A phenylalanine sits on a short helical stretch of an archaeal zinc ribbon domain-containing protein, with lysines and an arginine around it and a few strands alongside. That patch is the target site for an 81-residue helical minibinder. Nothing here has been tested at the bench: the structures and outcomes all come from computation.

Target sequence: MAKIKLLDSWTTALSINDIEIRLNEFIKEYRIKVLKQQDGQIIGKQGSQFKTRSGSGIWTDPALYPKKINIILSAKEDYFDIDVKLEDSLGFYLKTIGMNKKYSQYFEMMMTNLKDLLPPLEIISLSLNEKHEMGKYCAYCGKLIEKSDQKYCIDCGKKLS

Starting binder: NKRLAELQKQMDSIIAQGIKLEEELENDGVPYGMDEEMFQDNVKKQAALGVSAESIRAKREKLKELEKQLVALEKEYFALQ

The two are predicted to dock like this:
């Protein structure tokens, strides 16, 4: 079975001090054990190779599933780039379809909560008086349409109506 | 199958040992899975607080051995399915 991964990247306008405080909150909330912390990179683990295997994997709380969390902060002139990779670290011999689904759902939750703590720049830069507008997707190729008045998909060239 | 039952029993024993040692290392302040540089830095820090560096290293090496054994048993288990 292939590894289950979730990757995402965004920018945040938070100061480095705010980022560090909020990352420490995330680490504490998820009981992440820090394995490496150097040069703006944090690698951590959650879960246990042994605890996951102590019973049926599908019945085990996905918080116990072994995972690696990799967070890279890159300083830019006015912002920080945040790169996050969440991946399973379970041997594929024990992984089932049910565990794959639970990993994916847990990673989506972790990523969502992390983005709530380290908001993407577009959320911070929008005033509280403006609605955050959901992006639309091209019906032909699935590419995100970034402007509400865009007439054509920049990726496939189809007219968007 | 008697061989599959024997393998499961051996794996269960390794799993129980691994859980115990993982928890001990976490309590020692040196969670299992650190890279070598971070491991050495944290061992030195914990030794200054009175935690035995020799004990931490021994637990880490035992966990590496338990993982090897577990993977080997899992390979045999699934080959017999």
């Amino acid at each position: 079975m292939a590894k289950i991964k979730l990757l995402d990247s965004w920018t945040t306008a938070l100061s480095i001090n705010d980022i560090e405080i909020r990352l420490n909150e995330f680490i504490k909330e998820y009981r992440i054990k820090v394995l490496k912390q150097q040069d703006g990179q944090i690698i951590g683990k959650q879960g246990s190779q042994f605890k996951t295997r102590s019973g049926s994997g599908i019945w085990t709380d996905p918080a116990l599933y072994p995972k690696k969390i990799n967070i890279i902060l890159s300083a830019k002139e006015d912002y920080f780039d945040i790169d996050v990779k969440l991946e399973d670290s379970l041997g594929f011999y024990l992984k089932t379809i049910g565990m794959n689904k639970k990993y994916s759902q847990y990673f989506e939750m972790m990523m969502t909560n992390l983005k709530d703590l380290l908001p993407p720049l577009e959320i911070i830069s929008l005033s509280l008086n403006e609605k955050h507008e959901m992006g639309k997707y091209c019906a032909y190729c699935g590419k995100l349409i970034e402007k509400s008045d865009q007439k054509y998909c920049i990726d496939c060239g189809k007219k968007l109506s | 199958n008697k061989r599959l039952a024997e393998l499961q029993k051996q794996m269960d024993s390794i799993i129980a040992q691994g859980i115990k040692l993982e928890e001990e290392l976490e309590n020692d302040g040196v969670p299992y899975g650190m890279d070598e540089e971070m491991f050495q830095d944290n061992v030195k820090k914990q030794a200054a607080l009175g935690v035995s560096a020799e004990s931490i290293r021994a637990k880490r090496e035992k966990l590496k051995e338990l993982e090897k054994q577990l993977v080997a048993l899992e390979k045999e288990y699934f080959a017999l399915q």

In the starting model, the binder's first and third helices gather around the target's Phe50, while a loop and the second helix reach across to the strand carrying the target's Leu35. Each candidate makes one substitution in the current lead, the best design so far, and is ranked against it.

The first candidate, Val71→Thr, ranks higher and becomes the current lead. On the binder's third helix, valine has no lasting contact with the target, whereas threonine hydrogen-bonds to the target's Arg53. The two are similar in shape, so the added hydroxyl plausibly supplies a polar partner without demanding more room. Other contacts rearrange too: the binder's Glu22 gives up a salt bridge to the target's Lys45 and gains a hydrogen bond to the backbone of the target's Gln49.

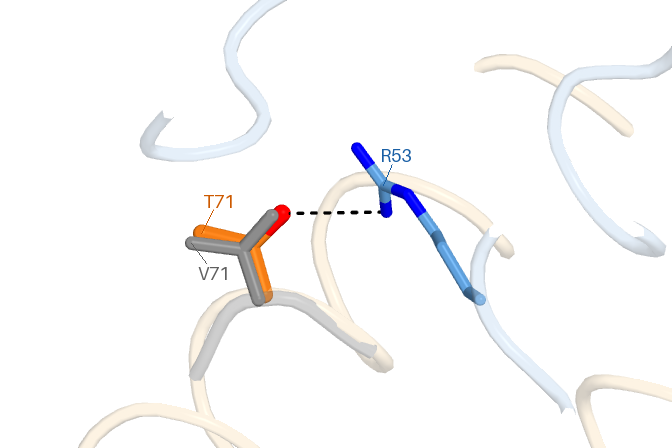
Val71→Thr beside the target's Arg53, with the old side chain in gray, the new one in orange and target residues in blue. Dashes in these pictures mark polar contacts in a single prediction; the text follows the consensus of the predictions, so the two can differ.

Asp35→Lys, in the binder's loop, ranks far lower, and the model cannot place the binder reliably. The aspartate has no consistent target contact, so no broken bond explains this. One possibility is that reversing the charge puts a lysine uncomfortably near the target's own lysines.

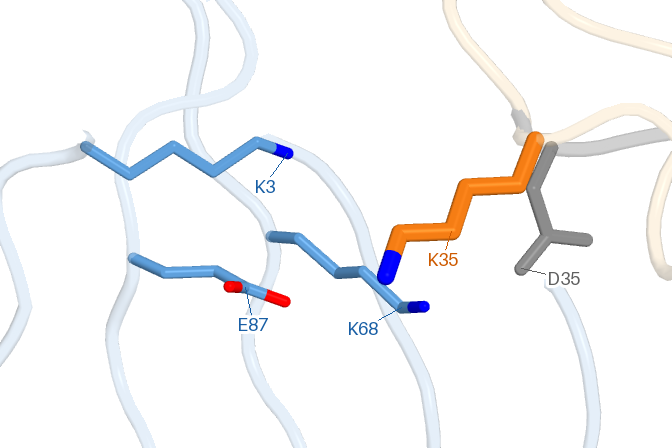
Asp35→Lys, overlaid on the lead's pose, with the target's Lys3, Lys68 and Glu87.

With Leu70→Phe, the design ranks far lower. The leucine, on the third helix, lies against the target's Phe50 and Arg53. The ring keeps Arg53 but trades Phe50 for the target's Phe92, which suggests that a new aromatic neighbor is poor compensation for leaving Phe50.

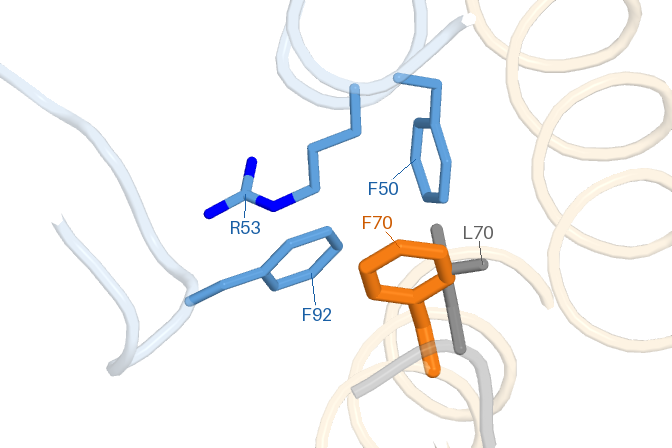
Leu70→Phe with the target's Phe50, Arg53 and Phe92.

Glu22→Lys ranks far lower, leaving no dependable pose. From the first helix, the glutamate hydrogen-bonds to the target's Ser48 and to the backbone of Gln49 and Phe50. A carboxylate suits the backbone NH groups typically exposed at the start of a helix, and lysine cannot accept hydrogen bonds from them.

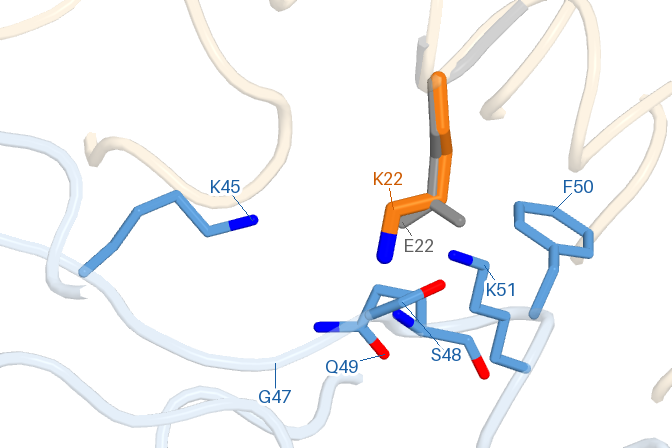
Glu22→Lys, overlaid on the lead's pose, near the target's Lys45, Ser48, Gln49 and Phe50.

The candidate carrying Ile19→Leu ranks lower. Both side chains reach from the first helix to the target's Phe50 and Lys51, so the contacts offer no explanation. Isoleucine's branching may simply fit the space better.

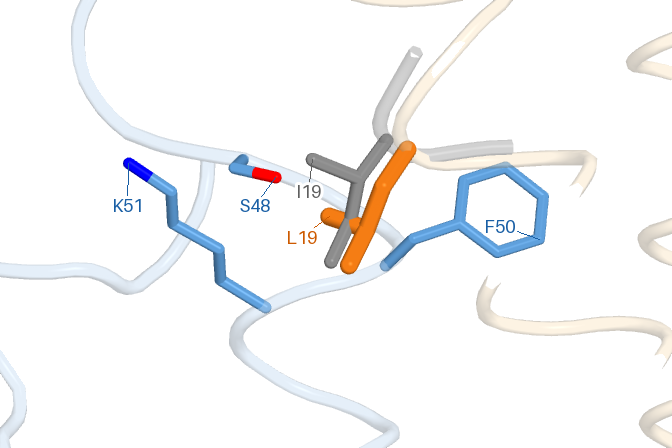
Ile19→Leu with the target's Ser48, Phe50 and Lys51.

Glu22→Asp ranks far lower. Aspartate keeps the charge and forms a salt bridge with the target's Lys45, but the hydrogen bonds to Ser48 and the neighboring backbone disappear. The binder's Glu67 also loses its salt bridge to the target's Arg53. Being one carbon shorter, aspartate probably cannot reach where glutamate does.

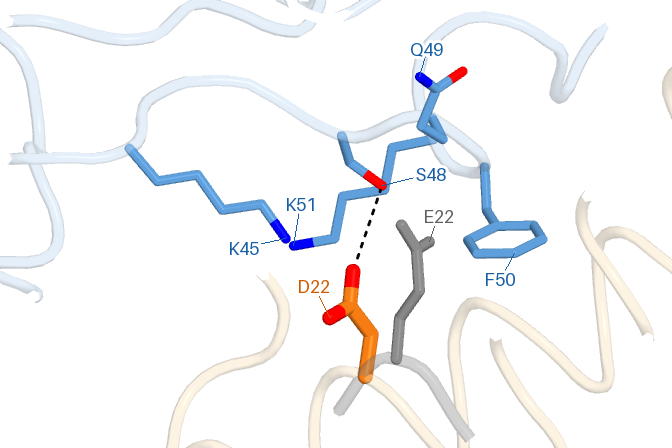
Glu22→Asp with the target's Lys45, Ser48, Gln49 and Phe50.

For Asp35→Ile, the ranking is far lower. Unlike the aspartate, the isoleucine engages the target, touching Lys36 and making a backbone-to-backbone hydrogen bond with Leu35. But the binder shifts, and its Pro31 and Met34 come away from the target's Leu35. Both replacements at this position remove a negative charge, which may help hold the loop in place beside a lysine-rich surface.

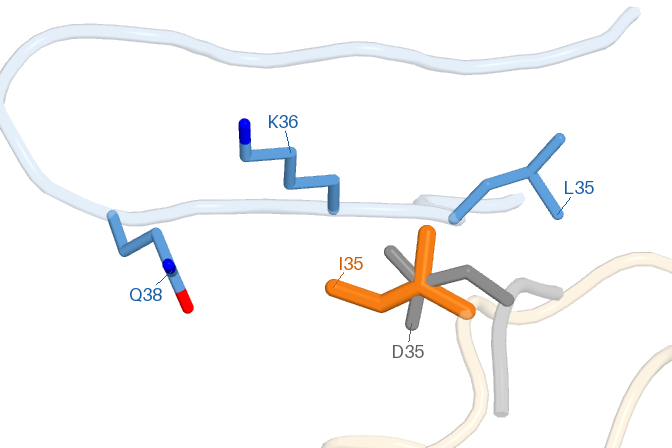
Asp35→Ile with the target's Leu35, Lys36 and Gln38.

Leu70→Trp also ranks far lower. Like phenylalanine, tryptophan meets the target's Arg53 and Phe92 while abandoning Phe50, and here the binder's Glu67 loses its salt bridge to Arg53 as well. The space leucine fills seems unsuited to an aromatic ring.

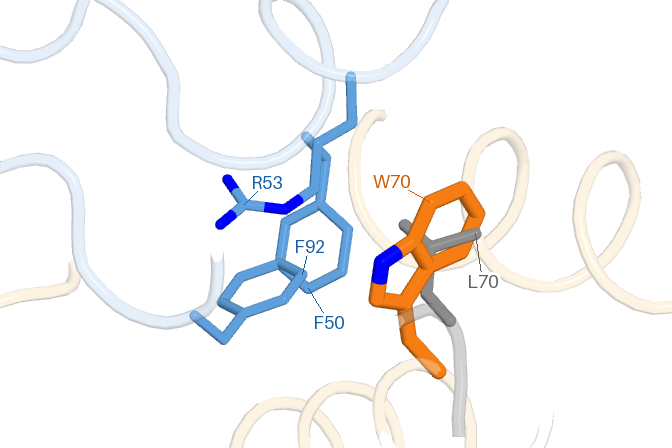
Leu70→Trp with the target's Phe50, Arg53 and Phe92.

Thr71→Arg ranks lower. The hydrogen bond to the target's Arg53 goes, and the new arginine finds no stable partner. The binder's Glu22 returns to the target's Lys45 and lets go of the Gln49 backbone, as with valine at position 71. That strengthens the inference that threonine's hydroxyl helps seat the binder.

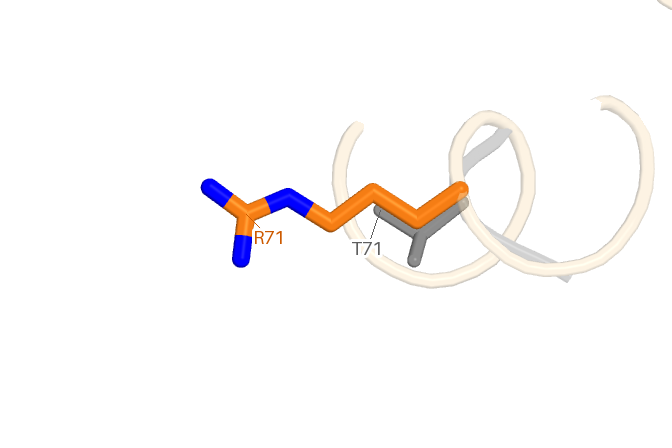
Thr71→Arg, with no target residue near enough to be drawn.

Next comes Leu63→Ile, which ranks lower. Either residue touches the target's Phe50 from the third helix, but with isoleucine the binder's Met38 loses the target's Ile43, and its Glu67 loses the salt bridge to Arg53. Branching closer to the backbone may nudge the helix enough to disturb distant contacts.

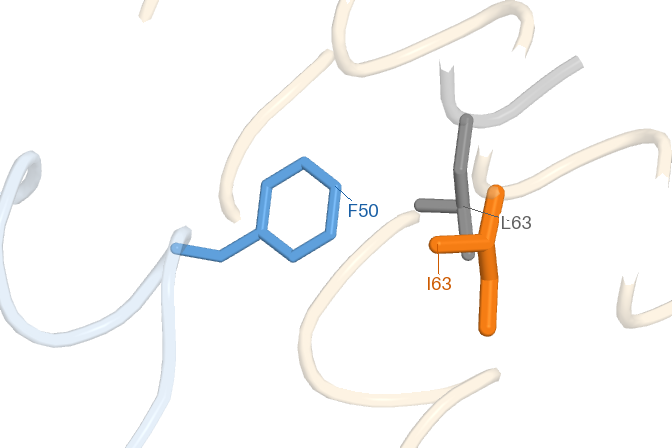
Leu63→Ile with the target's Phe50.

Glu22→Gln ranks far lower, and the binder's placement becomes uncertain. Glutamine has glutamate's reach but is neutral, with one acceptor oxygen replaced by a donor group. Taken with aspartate, this implies that bonding to the target's Ser48 and nearby backbone calls for both length and charge.

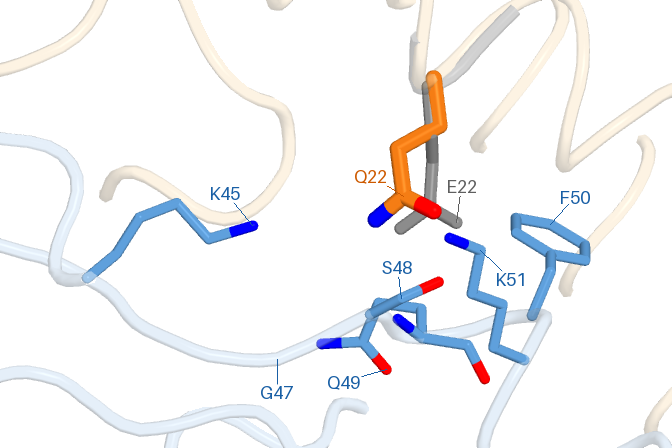
Glu22→Gln, overlaid on the lead's pose, near the target's Lys45, Ser48, Gln49 and Phe50.

On the second helix, Met38→Arg ranks far lower, with no trustworthy model of the complex. Methionine rests on the target's Leu35 and Ile43. Arginine would bring a positive charge to that greasy patch, close to the target's Lys68, which is probably a poor match on both counts.

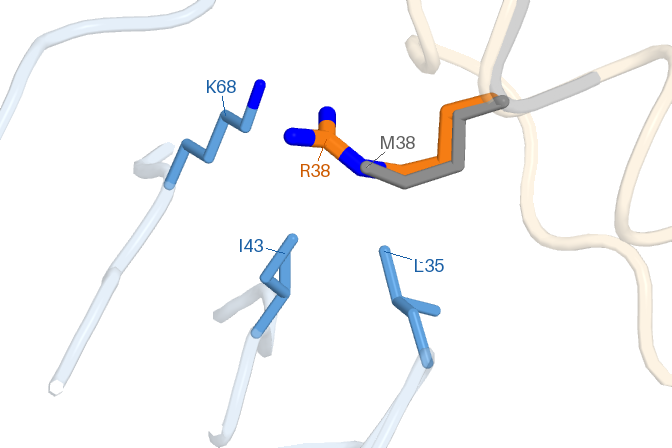
Met38→Arg, overlaid on the lead's pose, with the target's Leu35, Ile43 and Lys68.

Ile19→Phe ranks lower. The ring keeps the target's Lys51 but exchanges Phe50 for Ser48, and the binder's Met38 slips off the target's Ile43. Since leucine also falls short, this spot appears to select for isoleucine's shape as well as its hydrophobicity.

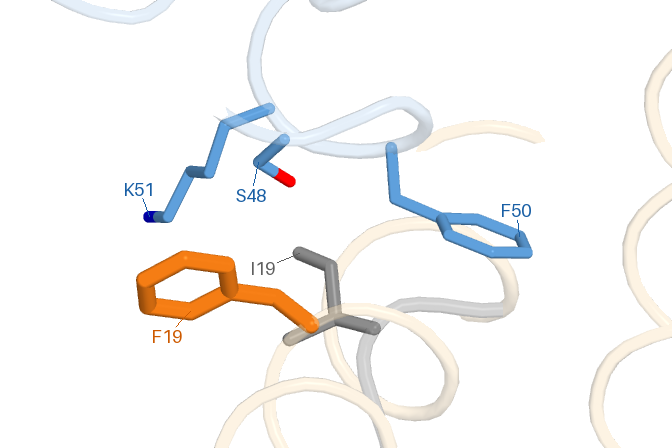
Ile19→Phe with the target's Ser48, Phe50 and Lys51.

Changing Glu22→Thr gives a design that ranks far lower and has no convincing pose. Threonine can hydrogen-bond, but it is short and uncharged, so it likely cannot reproduce glutamate's hold on the target's Ser48, Gln49 and Phe50.

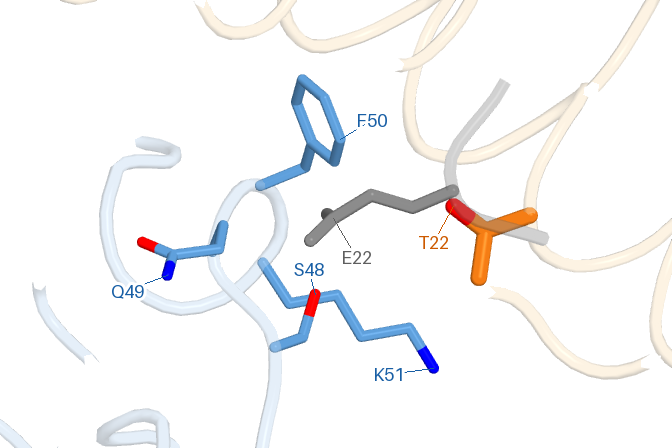
Glu22→Thr with the target's Ser48, Gln49, Phe50 and Lys51.

Met34→Ile ranks higher and is carried forward with Thr71 as the current lead. In the binder's loop, methionine touches the target's Leu35; isoleucine keeps that contact and adds the target's Lys45. The binder's Tyr32 now meets the target's Phe50, as Glu22 eases off that ring, and its Asn42 reaches the target's Leu35. A stiffer, branched side chain may settle the loop against the strands.

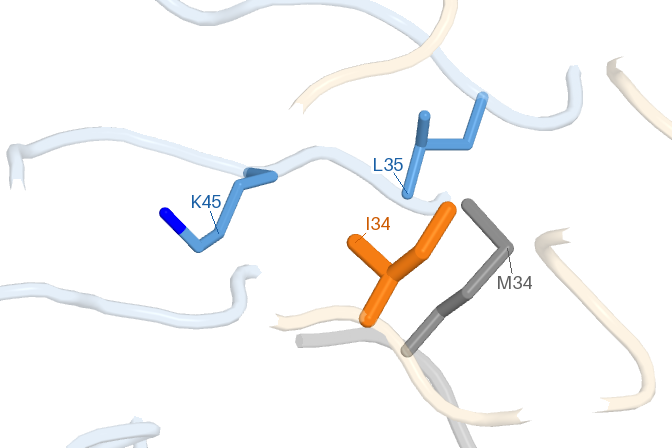
Met34→Ile with the target's Leu35 and Lys45.

Against this lead, Met38→Gly ranks lower. With no side chain, glycine leaves the target's Leu35 and Ile43 without methionine's cover, and the binder's Tyr32 loses a backbone hydrogen bond to the target's Lys45. Lost hydrophobic contact is a likely cause, and glycine may also loosen the helix.

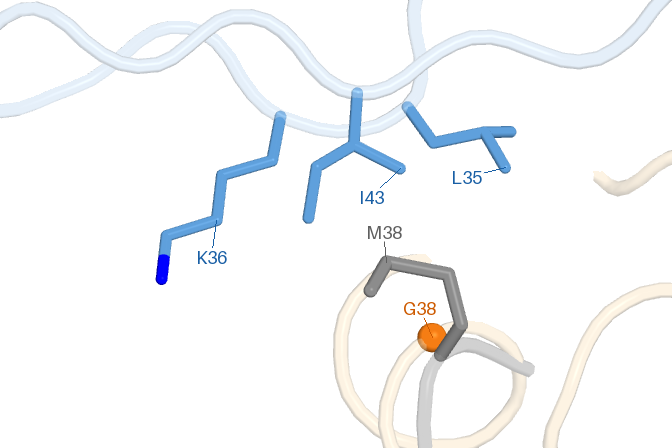
Met38→Gly with the target's Leu35, Lys36 and Ile43.

The best design overall combines Val71→Thr + Met34→Ile. It ranks far higher than the start, and its interface is predicted with confidence.

Final binder: NKRLAELQKQMDSIIAQGIKLEEELENDGVPYGIDEEMFQDNVKKQAALGVSAESIRAKREKLKELEKQLTALEKEYFALQ

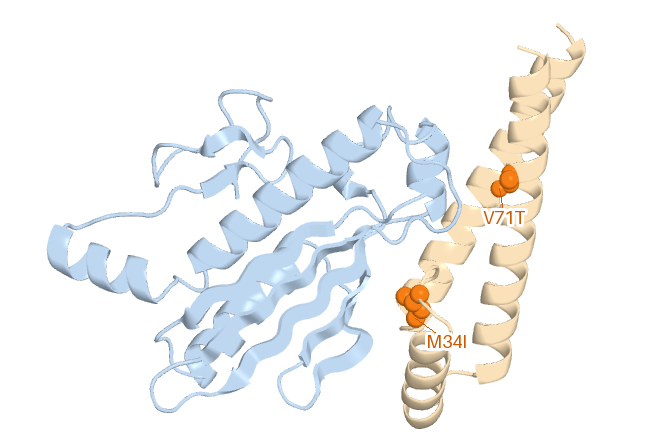
The final complex, with the target in pale blue, the binder in pale orange and the side chains that differ from the start as orange spheres.

For this target, the predictions favor a snug, largely aliphatic cradle around Phe50, built from the binder's Ile19, Leu63, Leu66 and Leu70, with Tyr32 alongside. Aromatic rings at 19 or 70 are best avoided, and even swapping leucine and isoleucine at 19 or 63 costs rank. Beside the cradle, binder position 22 calls for glutamate, whose length and charge suit the target's Ser48 and adjacent backbone.

The target's Arg53 is best met by a small hydroxyl at binder position 71, flanked in the final model by salt bridges from Glu67 and Glu74. Over the target's Leu35 and Ile43, the predictions prefer hydrophobic cover from the binder's Ile34 and Met38. They also favor keeping the binder's Asp35, which pairs with the target's Lys68 in the final model. Added positive charge is the broadest thing to avoid: every lysine or arginine introduced against this already basic surface ranks lower.